# Side-chain swaps in a minibinder against a CDI immunity protein

The target was a CDI immunity protein domain-containing protein from the Telluria group, and the binder a helical miniprotein of 93 residues.

Target sequence: MKWAKLDGIDSKNYLLYRVLMWVIAPYSNLPVDHRLKNILGAERGGGGDPGWEIECIENVNGNTDFRVWADQDISCLDDEELIYDSATFYKAVQETLEAYAVAHPARAGEIAEIIKFYGLDLIKK

Starting binder: QPVSEMSDEEKKAKVKELMRAFYDNIAELKADPDVTDEEIKKFTSFFFDLALKYVVSDAKRRALEYVRLYYSNPDMHKFFKSREDFKKWKLNN

Predicted complex (target, then binder):
Amino acid sequence: MKWAKLDGIDSKNYLLYRVLMWVIAPYSNLPVDHRLKNILGAERGGGGDPGWEIECIENVNGNTDFRVWADQDISCLDDEELIYDSATFYKAVQETLEAYAVAHPARAGEIAEIIKFYGLDLIKK
Amino acid sequence: QPVSEMSDEEKKAKVKELMRAFYDNIAELKADPDVTDEEIKKFTSFFFDLALKYVVSDAKRRALEYVRLYYSNPDMHKFFKSREDFKKWKLNN
Repeated sequence: MKWAKLDGIDSKNYLLYRVLMWVIAPYSNLPVDHRLKNILGAERGGGGDPGWEIECIENVNGNTDFRVWADQDISCLDDEELIYDSATFYKAVQETLEAYAVAHPARAGEIAEIIKFYGLDLIKK
Repeated sequence: QPVSEMSDEEKKAKVKELMRAFYDNIAELKADPDVTDEEIKKFTSFFFDLALKYVVSDAKRRALEYVRLYYSNPDMHKFFKSREDFKKWKLNN
């Protein structure tokens, strides 16, 4: 995966990967995980410019699913809102962080710490 | 193909194509250490001047003009925390 490109991504996951482009490192003067930490932390969700929202949903099995939304006029995607399971969501986060590190080598150390902090390197692809 | 000869559906498909290309390219430009914020602003403005020629609805026009603003101001602070906040903004602007 290349940073913020949809090439090679299954079309049912376009919404997720496009939203993650806005979630991860949207500003050069903020931590790479500035928004991600709210989604995966106590807030269990977040939203932001230019028009996205992610909410953690706990299912009956105790697993977390992720509801992902983006305004269709802005995203220009076929899907406005979808629910992704944890395996799909964490894989996309890990891939996006790794792609960002390739594109921005000066931040690779920070991204390695984020991957370790959220245990993303323990998730099987 | 002149814009005046396109149906509304053809224009909608063109906007979709252009916006995917914009999002793919803007990420690559922002990753390039040799590309300045001013060059990103010029690319964004030029691209959106093109894309807006194909937009047929006012709601879509306002949404894309917001995206242009978002990418033209790299230190722009967050306006929205939720879809409800965004929808309120969109209705009032």

The target's site included an aromatic patch (W3, M21, W22) beside R18, a glycine-rich stretch leading to D49 and P50, and a short helix bearing D73 and I74. All structures were modeled, so every binding effect below is a prediction, not a measurement. Each mutant was made from, and compared with, the best design so far: the incumbent.

## Y to Q at position 23, S to N at position 82

Binder Y23 lay against target R18, W22 and S75 and hydrogen-bonded to the I74 backbone, while binder S82 grazed target G47 and E53. Predicted binding was greatly reduced. Q23 retained only R18, and N82 remained peripheral. Losing the ring probably mattered, though the swaps were not separated.

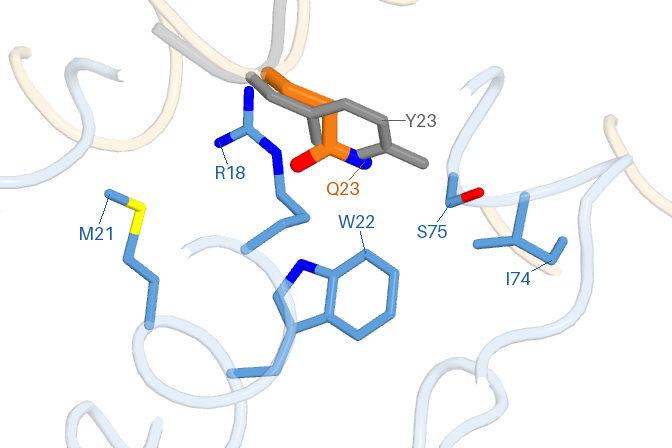
Y to Q at position 23 near target R18, W22 and I74, with the old side chain gray, the new orange and target residues blue. Each close-up shows one of several predicted models, with close polar atoms joined by dashes; a bond that most other predictions lack is treated as absent in the text.

## K to R at position 60

Binder K60, in helix 3, touched target D73 and hydrogen-bonded to its backbone. Predicted binding was essentially unchanged. Arginine formed a salt bridge with D73 and reached target C76, perhaps merely trading one polar contact for another.

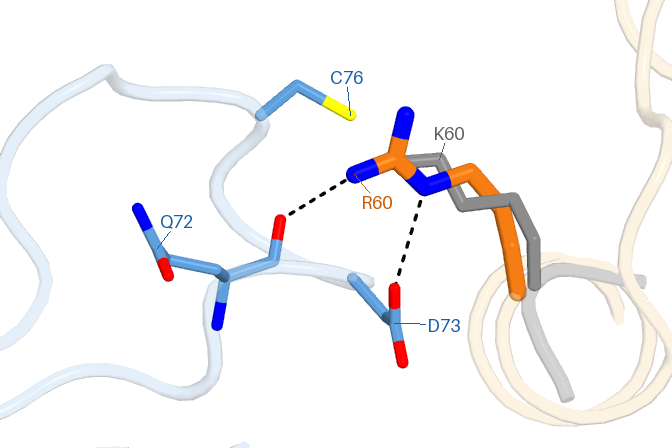
K to R at position 60, with target Q72, D73 and C76.

## M to W at position 19, Y to R at position 70

Binder M19 rested on target C76, and binder Y70 on target D49 and P50. The pair was predicted to destabilize the complex severely. No reliable pose emerged, so neither tryptophan's bulk nor arginine's charge could be singled out.

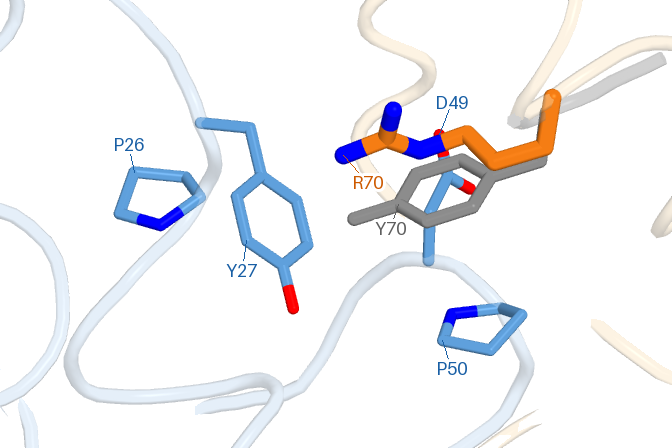
Y to R at position 70, with target D49 and P50.

## D to S at position 24

Binder D24 formed a salt bridge with target R18 and a backbone hydrogen bond with K5, but sat near the like-charged target D7. The mutant tied with the incumbent by the score. Serine simply leaned on K5, and binder R20 lost its bridge to D7. Relief from repulsion may have offset the missing attractions.

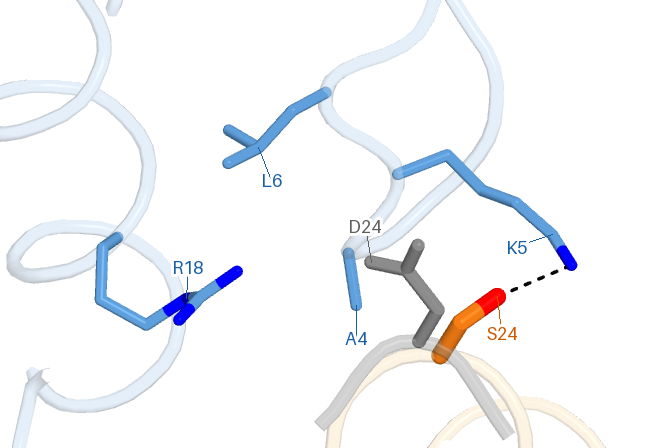
D to S at position 24, with target K5 and R18.

## Y to F at position 70, M to L at position 76

Binder Y70 covered target D49 and P50; the binder's loop residue M76 brushed target Y27. Predicted binding hardly moved. F70 kept both contacts and L76 only skimmed target D49, suggesting that the hydroxyl at 70 was dispensable.

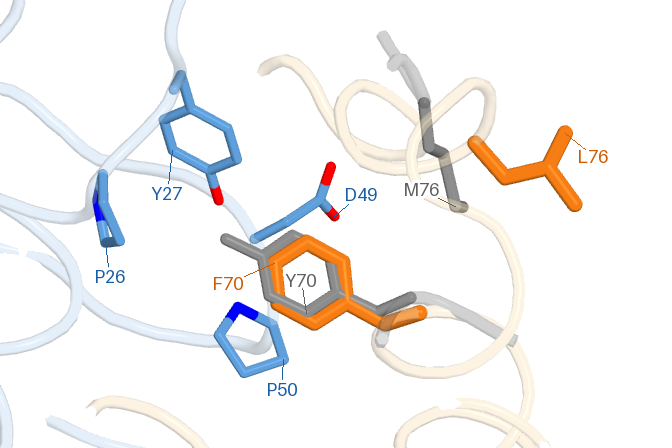
Y to F at position 70 and M to L at position 76, with target Y27, D49 and P50.

## Y to F at position 23

This swap removed the hydroxyl from binder Y23, which touched target R18, W22 and S75 and bonded to the I74 backbone. The mutant was inferior by the score. Phenylalanine met target R18, M21 and W22 but lost S75 and the hydrogen bond, which had likely anchored the ring.

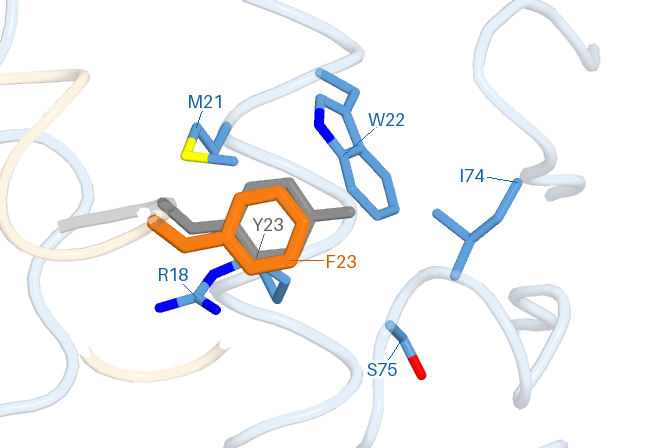
Y to F at position 23, with target R18, M21, W22 and I74.

## Y to R at position 71

Binder Y71, in helix 3, hydrogen-bonded to target W22. Predicted binding was sharply reduced, and the model found no dependable arrangement. A flexible, charged chain may have been a poor replacement for a ring beside this aromatic patch.

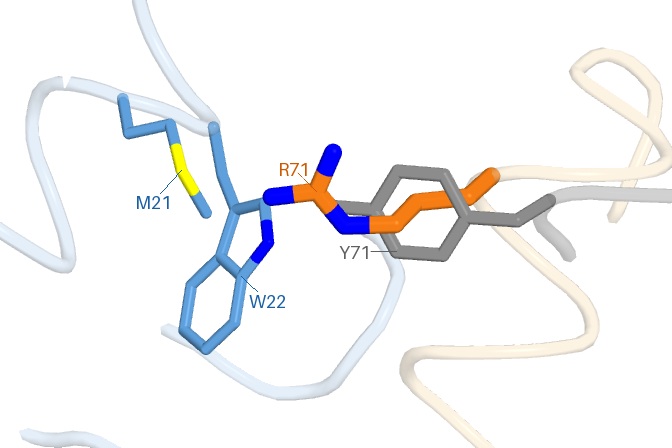
Y to R at position 71, laid onto the earlier pose, with target M21 and W22.

## A to F at position 27

Binder A27, in helix 1, touched only target W3. The swap was predicted to stabilize the complex, and this mutant became the incumbent. Phenylalanine contacted target W3, A4, R18, M21 and W22, and its backbone hydrogen-bonded to W3. The ring apparently filled a largely hydrophobic hollow that a methyl group had left open.

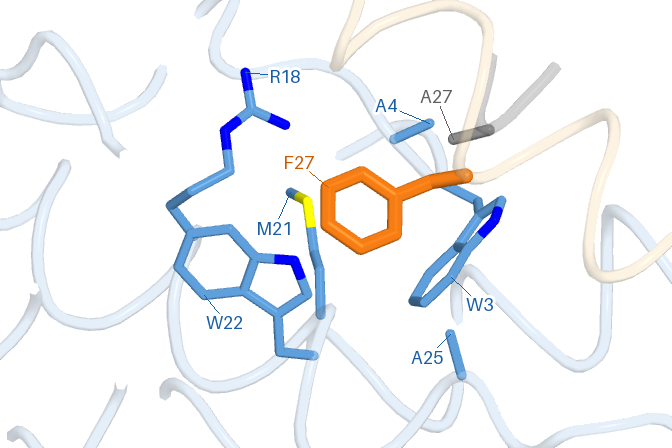
A to F at position 27, with target W3, A4, R18, M21 and W22.

## Y to M at position 66, R to Y at position 83

Binder Y66 hydrogen-bonded to target D49 and touched P50 and I74. Binder R83, in helix 4, formed salt bridges with target E53 and E81 and lay on W69, near the like-charged R67. This mutant was far inferior by the score. Without a trustworthy pose, contacts offered no explanation.

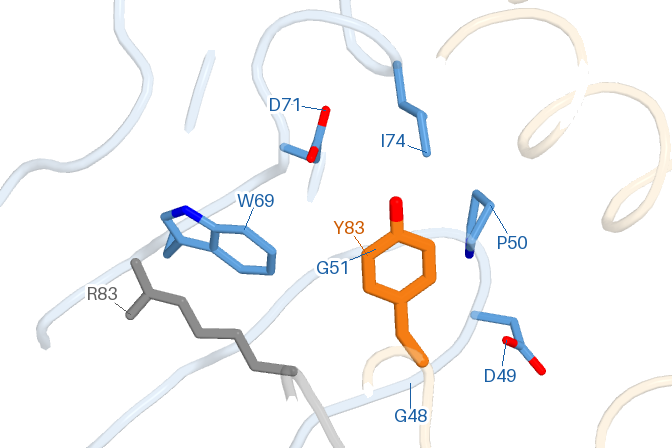
R to Y at position 83, laid onto the earlier pose, with target D49, W69 and D71.

## R to N at position 83

Here the swap removed only binder R83, the partner of target E53, E81 and W69. Predicted binding stayed about level. Asparagine made no lasting target contact, so arginine's bridges probably brought little net benefit, perhaps because target R67 was so close.

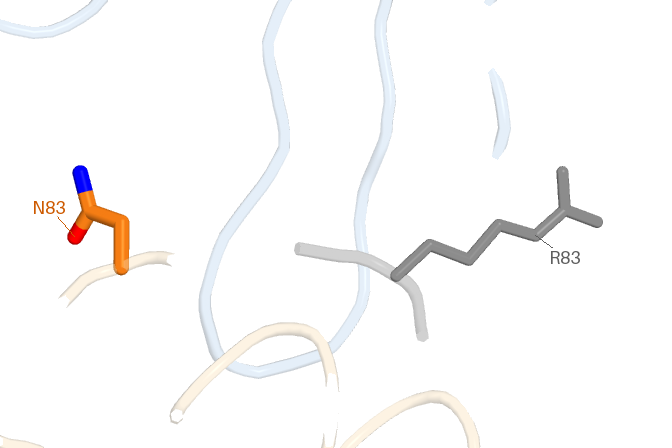
R to N at position 83, with the old binder laid onto the new pose and no target residue close enough to draw.

## Y to M at position 66

Binder Y66, which touched target D49, P50 and I74, was now replaced alone. Predicted binding was reduced. Methionine held no consistent contact, and binder F80 also left D49. Tyrosine's ring and hydroxyl seemed to secure this target loop, and their loss plausibly explained part of the earlier double mutant's decline.

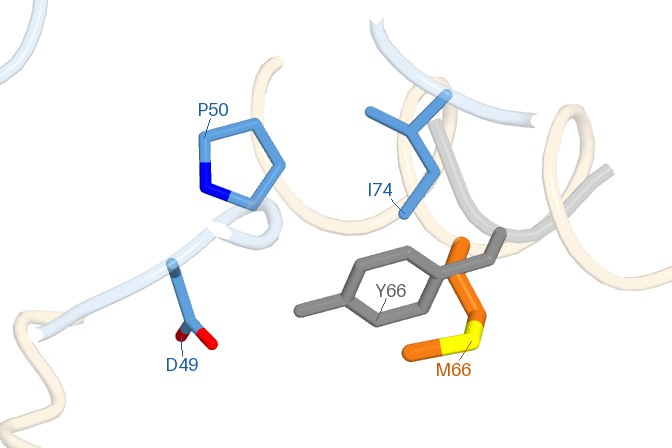
Y to M at position 66, with target D49, P50 and I74.

## R to Y at position 83, K to E at position 88

Binder R83 paired with target E53 and E81, whereas binder K88 had no regular partner. The swaps left predicted binding much as it was. Y83 settled among target D49, P50, G51, W69 and I74 and hydrogen-bonded to D71; E88 stayed unengaged. Binder Y66, F80 and F86 each lost a contact, possibly canceling the gain.

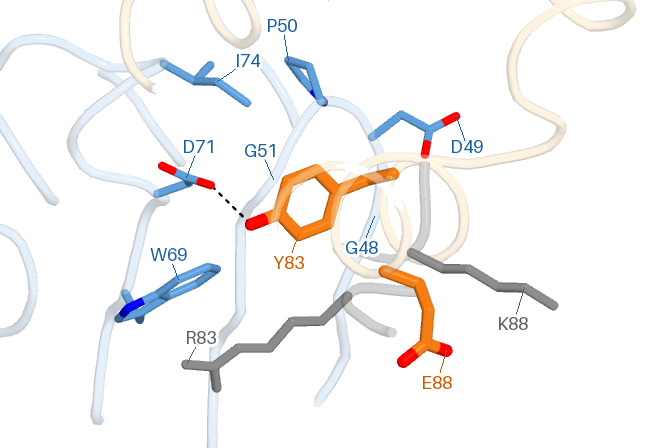
R to Y at position 83 and K to E at position 88, old binder laid onto the new pose, with target D49, W69 and D71.

## R to Y at position 83, F to Y at position 86

Besides removing binder R83's salt bridges, this mutant altered binder F86, which sat against target D71 and I74. Neither it nor the incumbent was clearly superior by the score. Y83 again bonded to D71, while Y86 made only glancing contact, so one ring seemed to take over the other's surface.

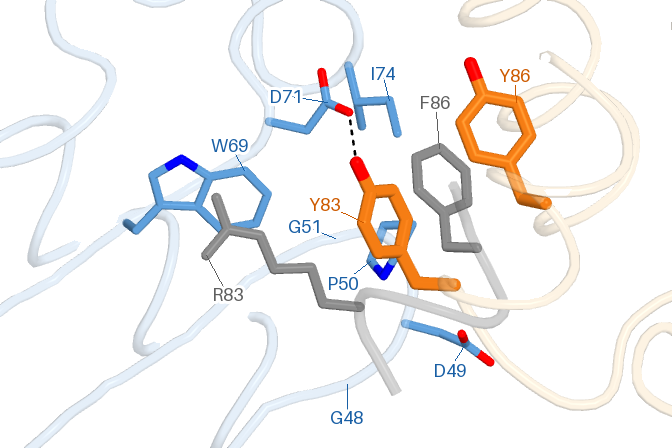
R to Y at position 83 and F to Y at position 86, old binder laid onto the new pose, with target D71 and I74.

## A to V at position 59, R to Y at position 83

Binder A59 just reached target D73, and binder R83 engaged target E53, E81 and W69. Strong destabilization of the complex was predicted. The binder shifted: Y83 moved to target G45, G46, E53 and E55, and helix 1 lost contacts with target W3, R18 and S75. V59 still only grazed D73, leaving the shift unexplained.

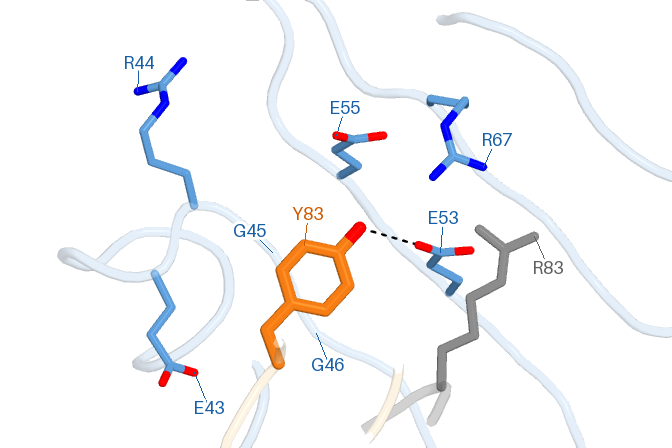
R to Y at position 83, old binder laid onto the new pose, with target G45, G46, E53 and E55.

## F to K at position 80, R to Y at position 83

The binder's loop residue F80 rested on target D49, and binder R83 bridged to target E53 and E81. No clear change in binding was predicted. K80 formed no salt bridge with D49, and Y83 took the site by target D71. Positive charge near an acid apparently achieved little without suitable geometry.

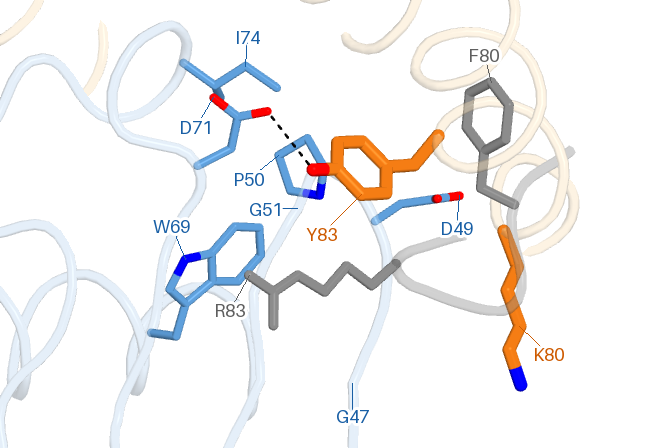
F to K at position 80 and R to Y at position 83, old binder laid onto the new pose, with target D49 and D71.

## F to R at position 79, R to Y at position 83

The binder's loop residue F79 scarcely met target D49, while binder R83 paired with target E53 and E81. Predicted binding improved, and both swaps passed into the new incumbent. R79 formed a salt bridge with D49 and hydrogen-bonded to the target's P50 backbone. Y83 lay along target G45 to G47 and bonded to E53, while binder F86 moved onto G47, G48 and E53. Arginine's charge likely suited D49, and glycines let rings approach closely, but neither swap was tested alone.

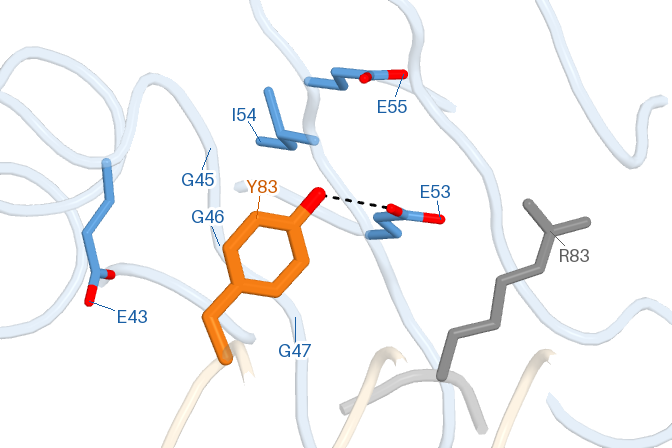
R to Y at position 83, old binder laid onto the new pose, with target G45, G46, G47 and E53.

## R to K at position 20

Binder R20, in helix 1, formed a salt bridge with target D7. Although the charge was preserved, predicted binding was heavily reduced. The shorter lysine lost D7 and only brushed target C76; binder Y23 lost packing on target I74, and binder D24 its bridge to R18. Both bridges had vanished harmlessly in the serine 24 mutant, so their loss was an incomplete explanation.

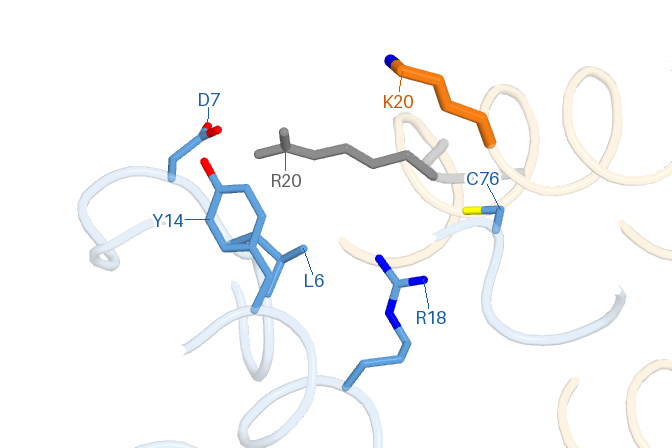
R to K at position 20, with target D7, R18 and C76.

## What the target wants

The best design carried A to F at position 27, F to R at position 79 and R to Y at position 83. It was far superior to the start by the score, with a confidently modeled interface.

Final binder: QPVSEMSDEEKKAKVKELMRAFYDNIFELKADPDVTDEEIKKFTSFFFDLALKYVVSDAKRRALEYVRLYYSNPDMHKRFKSYEDFKKWKLNN

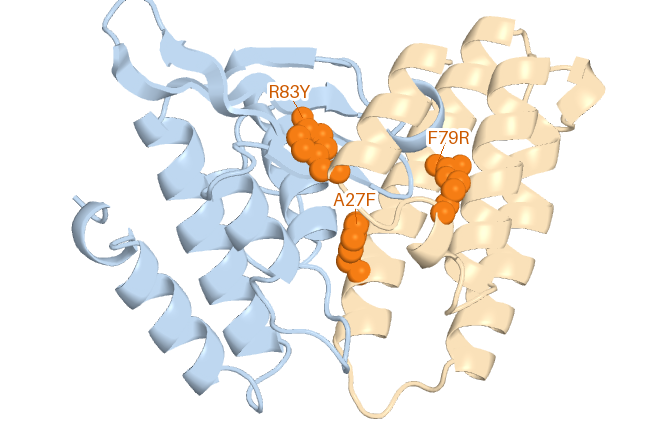
The final complex, with the target pale blue, the binder pale orange and side chains differing from the start as orange spheres.

The predictions favored a large aromatic at binder position 27 against target W3, M21 and W22, and arginine at 20 near target D7. They favored hydrogen-bonding tyrosines at binder positions 23, 66 and 71, facing target I74, D49 and W22 respectively. Arginine at binder 79 and tyrosine at 83 were favored together, serving target D49 and the glycine-rich strand. Binder positions 24 and 60 tolerated the polar alternatives tried, and 70 accepted phenylalanine.

The predictions argued against phenylalanine at 23, lysine at 20, methionine at 66 and arginine at 71. Glutamine at 23, tryptophan at 19, arginine at 70 and valine at 59 remained suspect, having appeared only in poorly scoring pairs.